A minibinder against a DUF1579 family protein

The starting design is a 76-residue minibinder that lays its second helix against strands and loops of a DUF1579 family protein from Chloroflexota. Every structure and binding outcome here comes from computation, not measurement.

Target sequence, possibly one domain of the protein: MMNRLQQLAKLEGHWQGLNQLWLSPNDPVRESETAVSVTNTGQDNFVTLAYTWADAGKPQDGLLLIGQANEGIQAVWVDSWHMGKQMMLCHGEVTANGGVSVRGSYAAPPDPDWGWRIDVEPEENGRFRLLMYNITPHGEEMLAVTAIYTR

Starting binder: MEFESEHFRVTARLRYLNGREDLAGEVEAELRRRIGESLATVTNYFLMNVPMMSVYLDLSKEFPDVEFRIRVEELN

Predicted starting complex, target first:
């Protein structure tokens, strides 16, 4: 059985970058320094991204746990600002470059549930990207978070 | 237009295009209804912004001759 997380596992280590957050497409970008620790967990069955960022100087952090499932990729996402005390269960697939693209949902009353997409993409030149998209109940995807990590 | 709760202030700026200021009553009523629903129940800043994006997107499609800018400010 092929290790579908093989390329993500190679990202193990400590990285830094600039976090960019858009609350909506027309809002100004909010920027903060970010660092991420990528680890292999569960005897290499999982890849974990533990990252920090800030909202107007207030420290924030999140965790993305990525694993393989019979029908693709599963992940769990938490983030102190976006998720509070909730965990988001996400599902998706390996991308063409060996990253992952996963989607979950969250409750946003009075609306129906919204979607959330998370991409982790290795890049050439020793970089990788963490991208997140907000997804309306109608399926429109809007870029919400970018982080380009280097080490 | 401004709307407030204990936790948030929502500001909506409207620009009517092509001479369609006749829409003002209908647009303002819909904004008041939808923003009021969110302000009545939501206390989390991220979750307040999410339905405001929904309002922006929905009303921009419904009223293509109106430009909307909706902003959420957290109150101390």
């Amino acid at each position: 059985m092929m290790n579908r997380l093989q390329q993500l596992a190679k990202l193990e280590g400590h990285w830094q970058g600039l976090n960019q957050l858009w609350l909506s497409p027309n809002d100004p970008v909010r920027e903060s320094e970010t660092a991420v620790s990528v680890t292999n967990t569960g005897q290499d069955n999982f890849v974990t991204l533990a990252y920090t960022w800030a909202d107007a100087g207030k420290p924030q952090d999140g965790l993305l746990l990525i694993g393989q499932a019979n029908e693709g990729i599963q992940a769990v996402w938490v983030d102190s600002w976006h998720m509070g005390k909730q965990m988001m269960l996400c599902h998706g697939e390996v991308t063409a470059n060996g990253g992952v693209s996963v989607r979950g949902s969250y409750a946003a009353p009075p609306d129906p549930d919204w979607g959330w997409r998370i991409d982790v993409e290795p890049e050439e030149n020793g970089r990788f990207r963490l991208l997140m998209y907000n997804i309306t109940p109608h399926g429109e995807e809007m870029l919400a978070v970018t982080a380009i990590y280097t080490r | 237009m401004e709307f407030e709760s204990e936790h948030f202030r929502v500001t909506a700026r409207l620009r009517y295009l092509n001479g369609r200021e006749d829409l003002a009553g209908e647009v303002e009523a819909e904004l008041r209804r939808r923003i009021g629903e969110s302000l009545a129940t939501v206390t989390n800043y991220f979750l307040m912004n999410v339905p405001m994006m929904s309002v922006y997107l929905d009303l921009s499609k419904e009223f293509p001759d109106v430009e909307f800018r909706i902003r959420v400010e957290e109150l101390n």

Along that helix, binder Tyr45, Phe46, Leu47, Asn49, Val50 and Met53 meet a largely aromatic target surface that includes Trp81, Tyr106, Trp114 and Trp116, while Ser54 and Lys61 meet acidic target residues. All substitutions are in the binder, and each mutant is compared with the parent, the best design so far.

Binder Tyr56, in the second helix, only grazes target Asn26. Does p.Tyr56Phe disrupt association with the target?

Prediction: Yes, association is disrupted, and the mutant has no reliable placement. Phenylalanine lacks only the hydroxyl, so that polar group may matter near the target's amide more than the faint contact suggests.

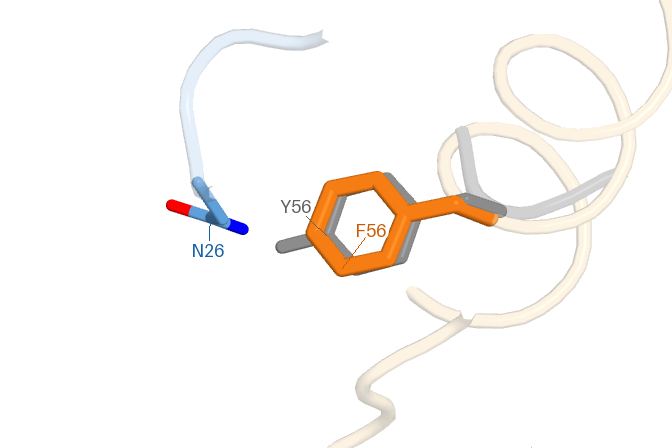
The p.Tyr56Phe substitution near target Asn26, with the old side chain gray, the new one orange and target residues blue. Here and below, any dashes link polar atoms that lie close in one sampled model; the text counts only contacts that most of the models share.

Binder Phe46 nestles against target Trp81, His82, Tyr106 and Trp116. Does p.Phe46Ala outperform the parent at binding?

Prediction: No, it underperforms, and its position on the target becomes uncertain. A methyl group probably leaves empty the aromatic hollow that the ring fills.

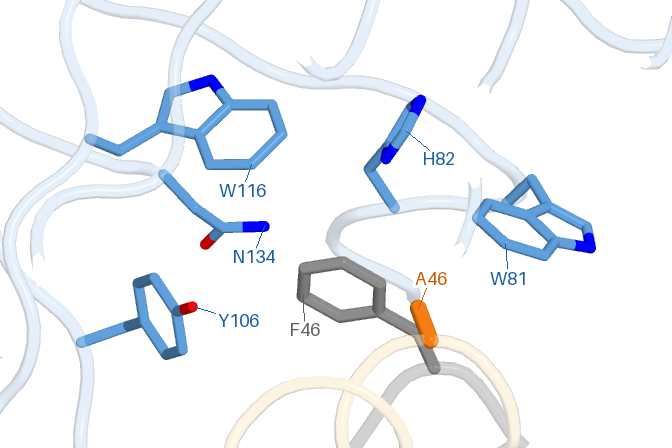
The p.Phe46Ala substitution among target Trp81, His82, Tyr106 and Trp116.

Further along the helix, binder Leu57 brushes target Thr136, Glu140 and Met142. If we swap in p.Leu57Phe, does the binder hold on any differently?

Prediction: Yes, it loses hold, with no dependable arrangement of the complex. Both side chains are hydrophobic, so shape is the likelier problem: a broad, rigid ring may not fit where leucine does.

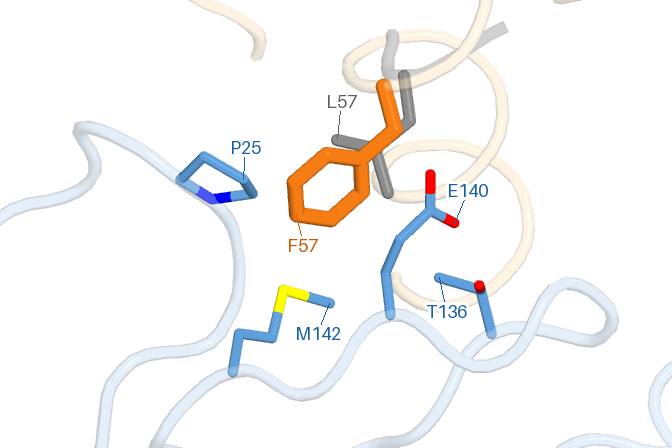
The p.Leu57Phe substitution beside target Thr136, Glu140 and Met142.

Binder Tyr45 rests on target Leu23 and Trp81 and hydrogen-bonds to target Arg30, next to Phe46 in its hollow. Does p.Tyr45Val + p.Phe46Arg disrupt association?

Prediction: Yes, association is severely disrupted, and no convincing complex forms. Valine has less reach, and arginine brings charge into a largely nonpolar site. Either could be responsible.

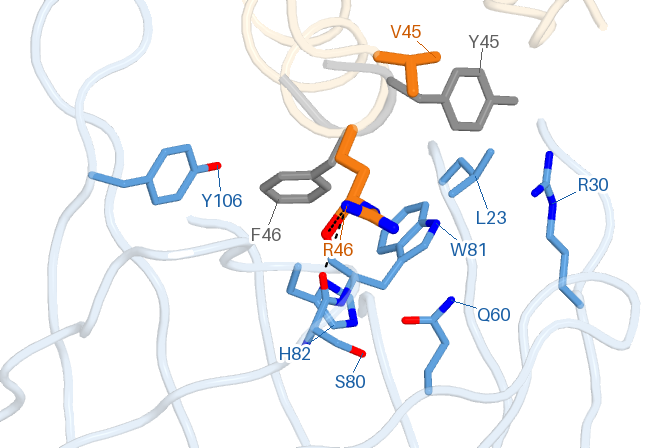
The p.Tyr45Val + p.Phe46Arg substitutions with target Leu23, Arg30, Trp81, His82 and Tyr106.

Binder Leu31 in the first helix and Arg71 in the third strand make no lasting target contact, while Ser38 and Asp58 skim target Pro110 and His138, respectively. Does p.Leu31Ile + p.Ser38Ala + p.Asp58Glu + p.Arg71Ser outperform the parent?

Prediction: No, it underperforms badly and cannot be placed with confidence. Such sparse contacts do not explain the loss, and no single substitution can be blamed.

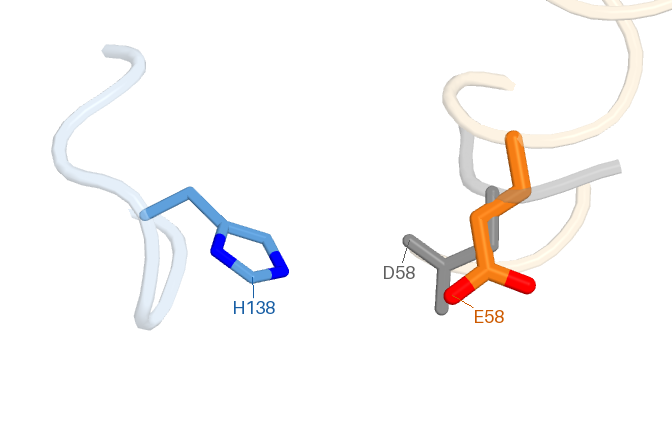
The p.Asp58Glu substitution near target His138.

Binder Ser54 hydrogen-bonds to target Asp111, and binder Lys61 forms a salt bridge with target Glu140. If we swap in p.Ser54Gly + p.Lys61Glu, does the hold change?

Prediction: Yes, the binder loses hold, and its docking is uncertain. Glycine removes the hydroxyl and tends to loosen helices, while glutamate sets like charges face to face. Both are plausible causes.

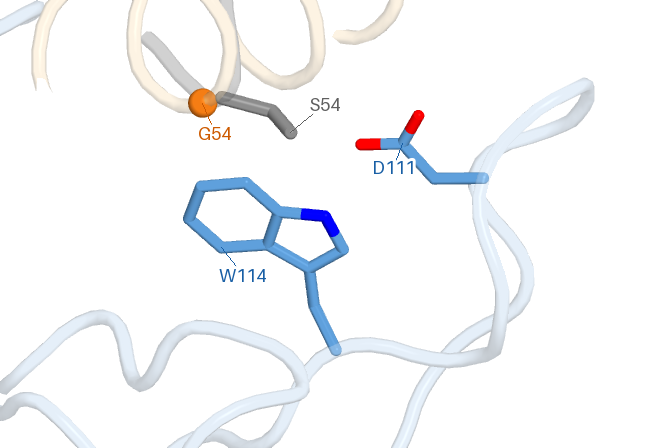
The p.Ser54Gly substitution beside target Asp111 and Trp114.

Binder Asn44, in the loop just before the second helix, lightly touches target Trp81. Does p.Asn44Asp disrupt association?

Prediction: No, association is strongly promoted, and this mutant becomes the parent. Asp44 itself only grazes target Gly84, but binder Phe46 gains packing against target Met83, Val50 against target Ala108, and Pro51 against target Pro110. Aspartate is good at capping the start of a helix, where its charge complements the exposed backbone amides, so it may help by steadying the binding helix.

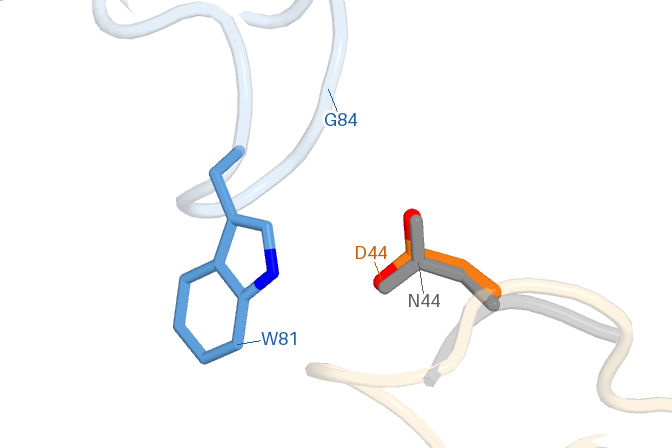
The p.Asn44Asp substitution near target Trp81 and Gly84.

Binder Leu47, early in that helix, lies against target Tyr106. Does p.Leu47Arg outperform the new parent?

Prediction: No, it underperforms by a wide margin and finds no settled position. The tyrosine ring seems to suit a compact hydrophobic partner better than a long, charged one that is costly to shield from water.

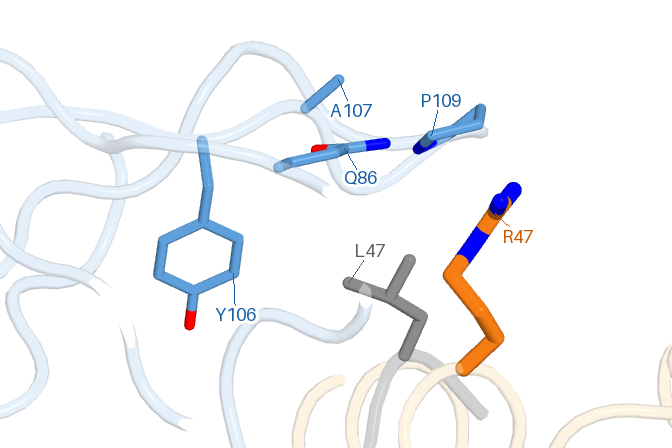
The p.Leu47Arg substitution with target Gln86, Tyr106, Ala107 and Pro109.

Binder Asp44 has just its faint contact with target Gly84. If we swap in p.Asp44Val, does the binder hold on differently?

Prediction: Yes, it loses much of its hold, and the complex is no longer well defined. Valine has no side-chain oxygen with which to cap a helix. That fits the capping idea, with charged aspartate apparently doing the job better than neutral asparagine.

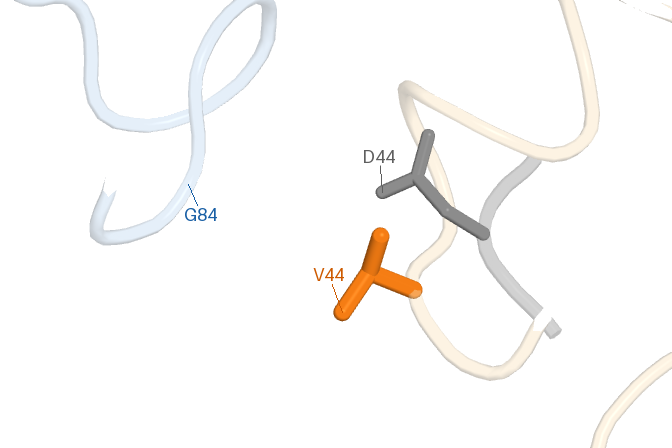
The p.Asp44Val substitution near target Gly84.

In this parent, binder Asn49 sits on the second helix in glancing contact with target Leu23. Does p.Asn49Gln disrupt association?

Prediction: Yes, association is disrupted. Glutamine keeps the same light touch on Leu23, so the contacts do not show why the longer amide fares worse.

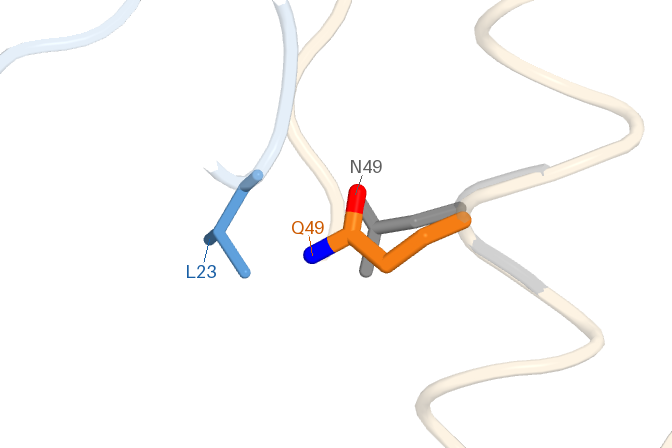
The p.Asn49Gln substitution beside target Leu23.

Binder Tyr45 still meets target Leu23, Arg30 and Trp81, and Val50 packs against target Tyr106, Ala108 and Trp114. Binder Pro51 leans on target Pro110, and Lys61 pairs with target Glu140. Does p.Tyr45Met + p.Val50His + p.Pro51Asp + p.Lys61Gln outperform the parent?

Prediction: No, it falls far short, with no trustworthy binding geometry. It gives up a ring and a positive charge while putting polar groups at nonpolar contacts. Any of these could contribute.

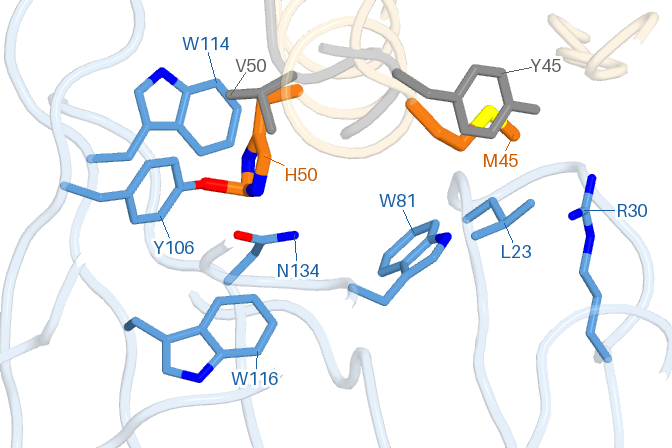
The p.Tyr45Met and p.Val50His substitutions with target Leu23, Arg30, Trp81, Tyr106 and Trp114.

Binder loop residues Val42 and Asp44 brush target Pro109 and Gly84, respectively. Binder Val50 sits against target Tyr106, Ala108 and Trp114, and Met53 against target Ser24, Trp114 and Met142. If we swap in p.Val42Ala + p.Asp44Phe + p.Val50Met + p.Met53Lys, does the hold change?

Prediction: Yes, the binder loses hold dramatically and has no clear seat on the target. Loss of the proposed cap, crowding at position 50 and buried charge at 53 are all candidates that this mutant cannot separate.

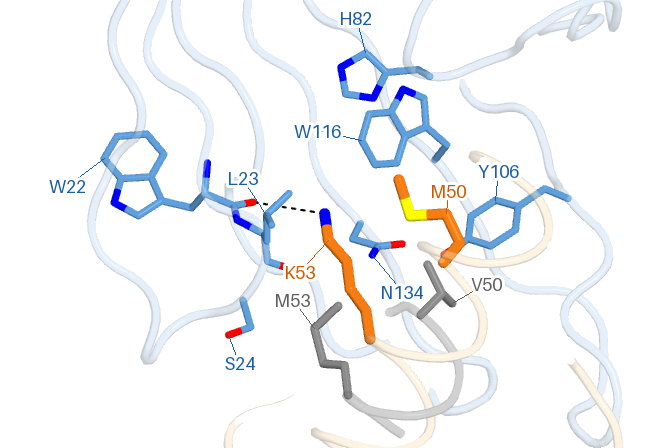
The p.Val50Met and p.Met53Lys substitutions with target Leu23, Ser24, Tyr106 and Trp116.

Binder His7, in a loop, has no persistent target contact, while Pro51 rests on target Pro110. Does p.His7Gln + p.Pro51Ala disrupt association?

Prediction: No, association is promoted, and both substitutions pass into the new parent. Neither new residue keeps steady contact with the target. Packing is also lost between binder Glu37 and target Pro110, binder Tyr45 and target Leu23, and binder Val50 and target Ala108, so contacts do not explain the gain. Replacing proline may allow a more regular helix, though neither substitution is tested alone.

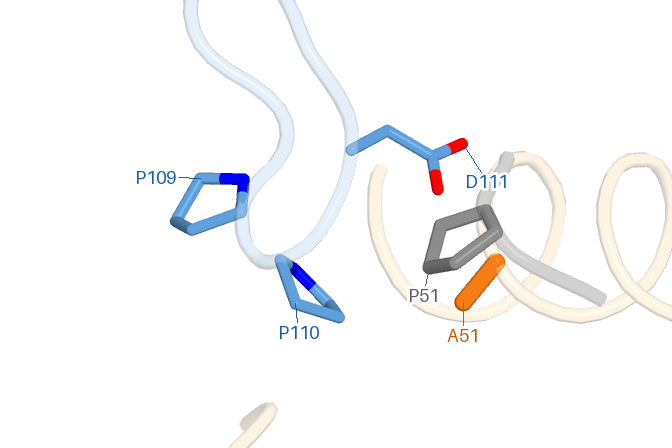
The p.Pro51Ala substitution near target Pro109, Pro110 and Asp111.

Binder Leu14 in the second strand, and Ser38 and Thr41 in the first helix, currently have no stable target contact. Binder Tyr45 packs against target Trp81 and hydrogen-bonds to target Arg30. Does p.Leu14Arg + p.Ser38Ala + p.Thr41Val + p.Tyr45Phe outperform the parent?

Prediction: Yes, it outperforms, and all four substitutions are carried forward. Ala38 and Val41 now brush target Pro110, while Arg14 stays out of contact. Phe45 keeps the Trp81 packing without the hydrogen bond, so that bond is dispensable in this combination. A more nonpolar surface facing the proline may help, but the credit belongs to the group.

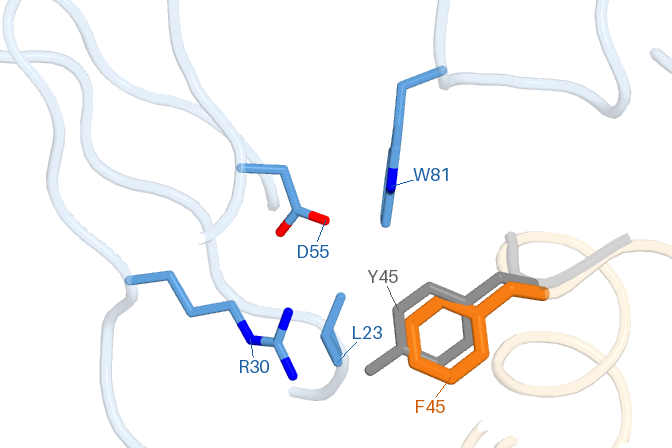
The p.Tyr45Phe substitution with target Leu23, Arg30 and Trp81.

Binder Val42, in the loop between the helices, now skims target Pro109 and Pro110. If we swap in p.Val42Leu, does the binder hold on differently?

Prediction: Yes, it loses hold. Leucine retains only a light contact with Pro109, suggesting that the shorter valine fits this proline pair better.

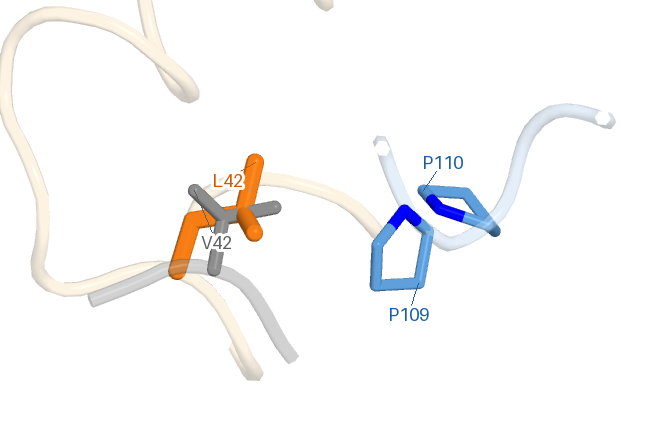
The p.Val42Leu substitution beside target Pro109 and Pro110.

Binder Gly36, in the first helix, makes no regular contact with the target. Does p.Gly36Asn disrupt association?

Prediction: No, association is essentially unaffected, and the parent is kept. Asparagine also stays clear of the target, which probably explains the indifference.

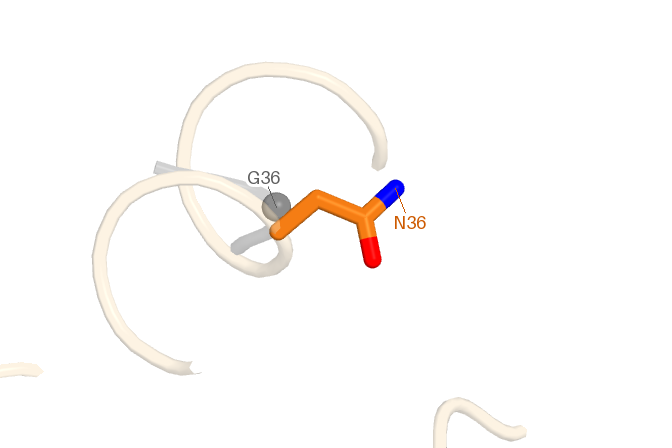
The p.Gly36Asn substitution, with no target residue close enough to draw.

The best design overall carries p.His7Gln + p.Leu14Arg + p.Ser38Ala + p.Thr41Val + p.Asn44Asp + p.Tyr45Phe + p.Pro51Ala. It is predicted to bind far better than the starting design, with a confidently modelled interface.

Final binder: MEFESEQFRVTARRRYLNGREDLAGEVEAELRRRIGEALAVVTDFFLMNVAMMSVYLDLSKEFPDVEFRIRVEELN

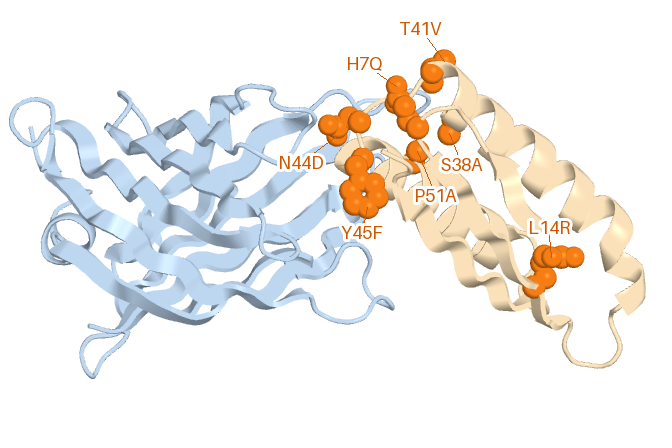
The whole final complex, with the target pale blue, the binder pale orange and side chains that differ from the start as orange spheres.

What, then, does this target want? The predictions favor a helix with a hydrophobic face: binder Phe46 among target Trp81, His82, Met83, Tyr106 and Trp116, Leu47 on target Tyr106 and Ala108, and Leu57 on target Met142. A ring at binder position 45 meets target Trp81, and Val50 and Met53 cover target Trp114, although these three are changed only in combinations. Just before the helix, aspartate at binder position 44 gives the clearest single gain.

Around this core, the favored design keeps polar partners: binder Ser54 with target Asp111, Lys61 with target Glu140, Tyr56 now hydrogen-bonded to target Asn26, and Arg71 now in a salt bridge with target Asp27. The predictions argue against shrinking binder Phe46, putting arginine at 47 or valine at 44, removing the Tyr56 hydroxyl, and enlarging Val42, Asn49 or Leu57.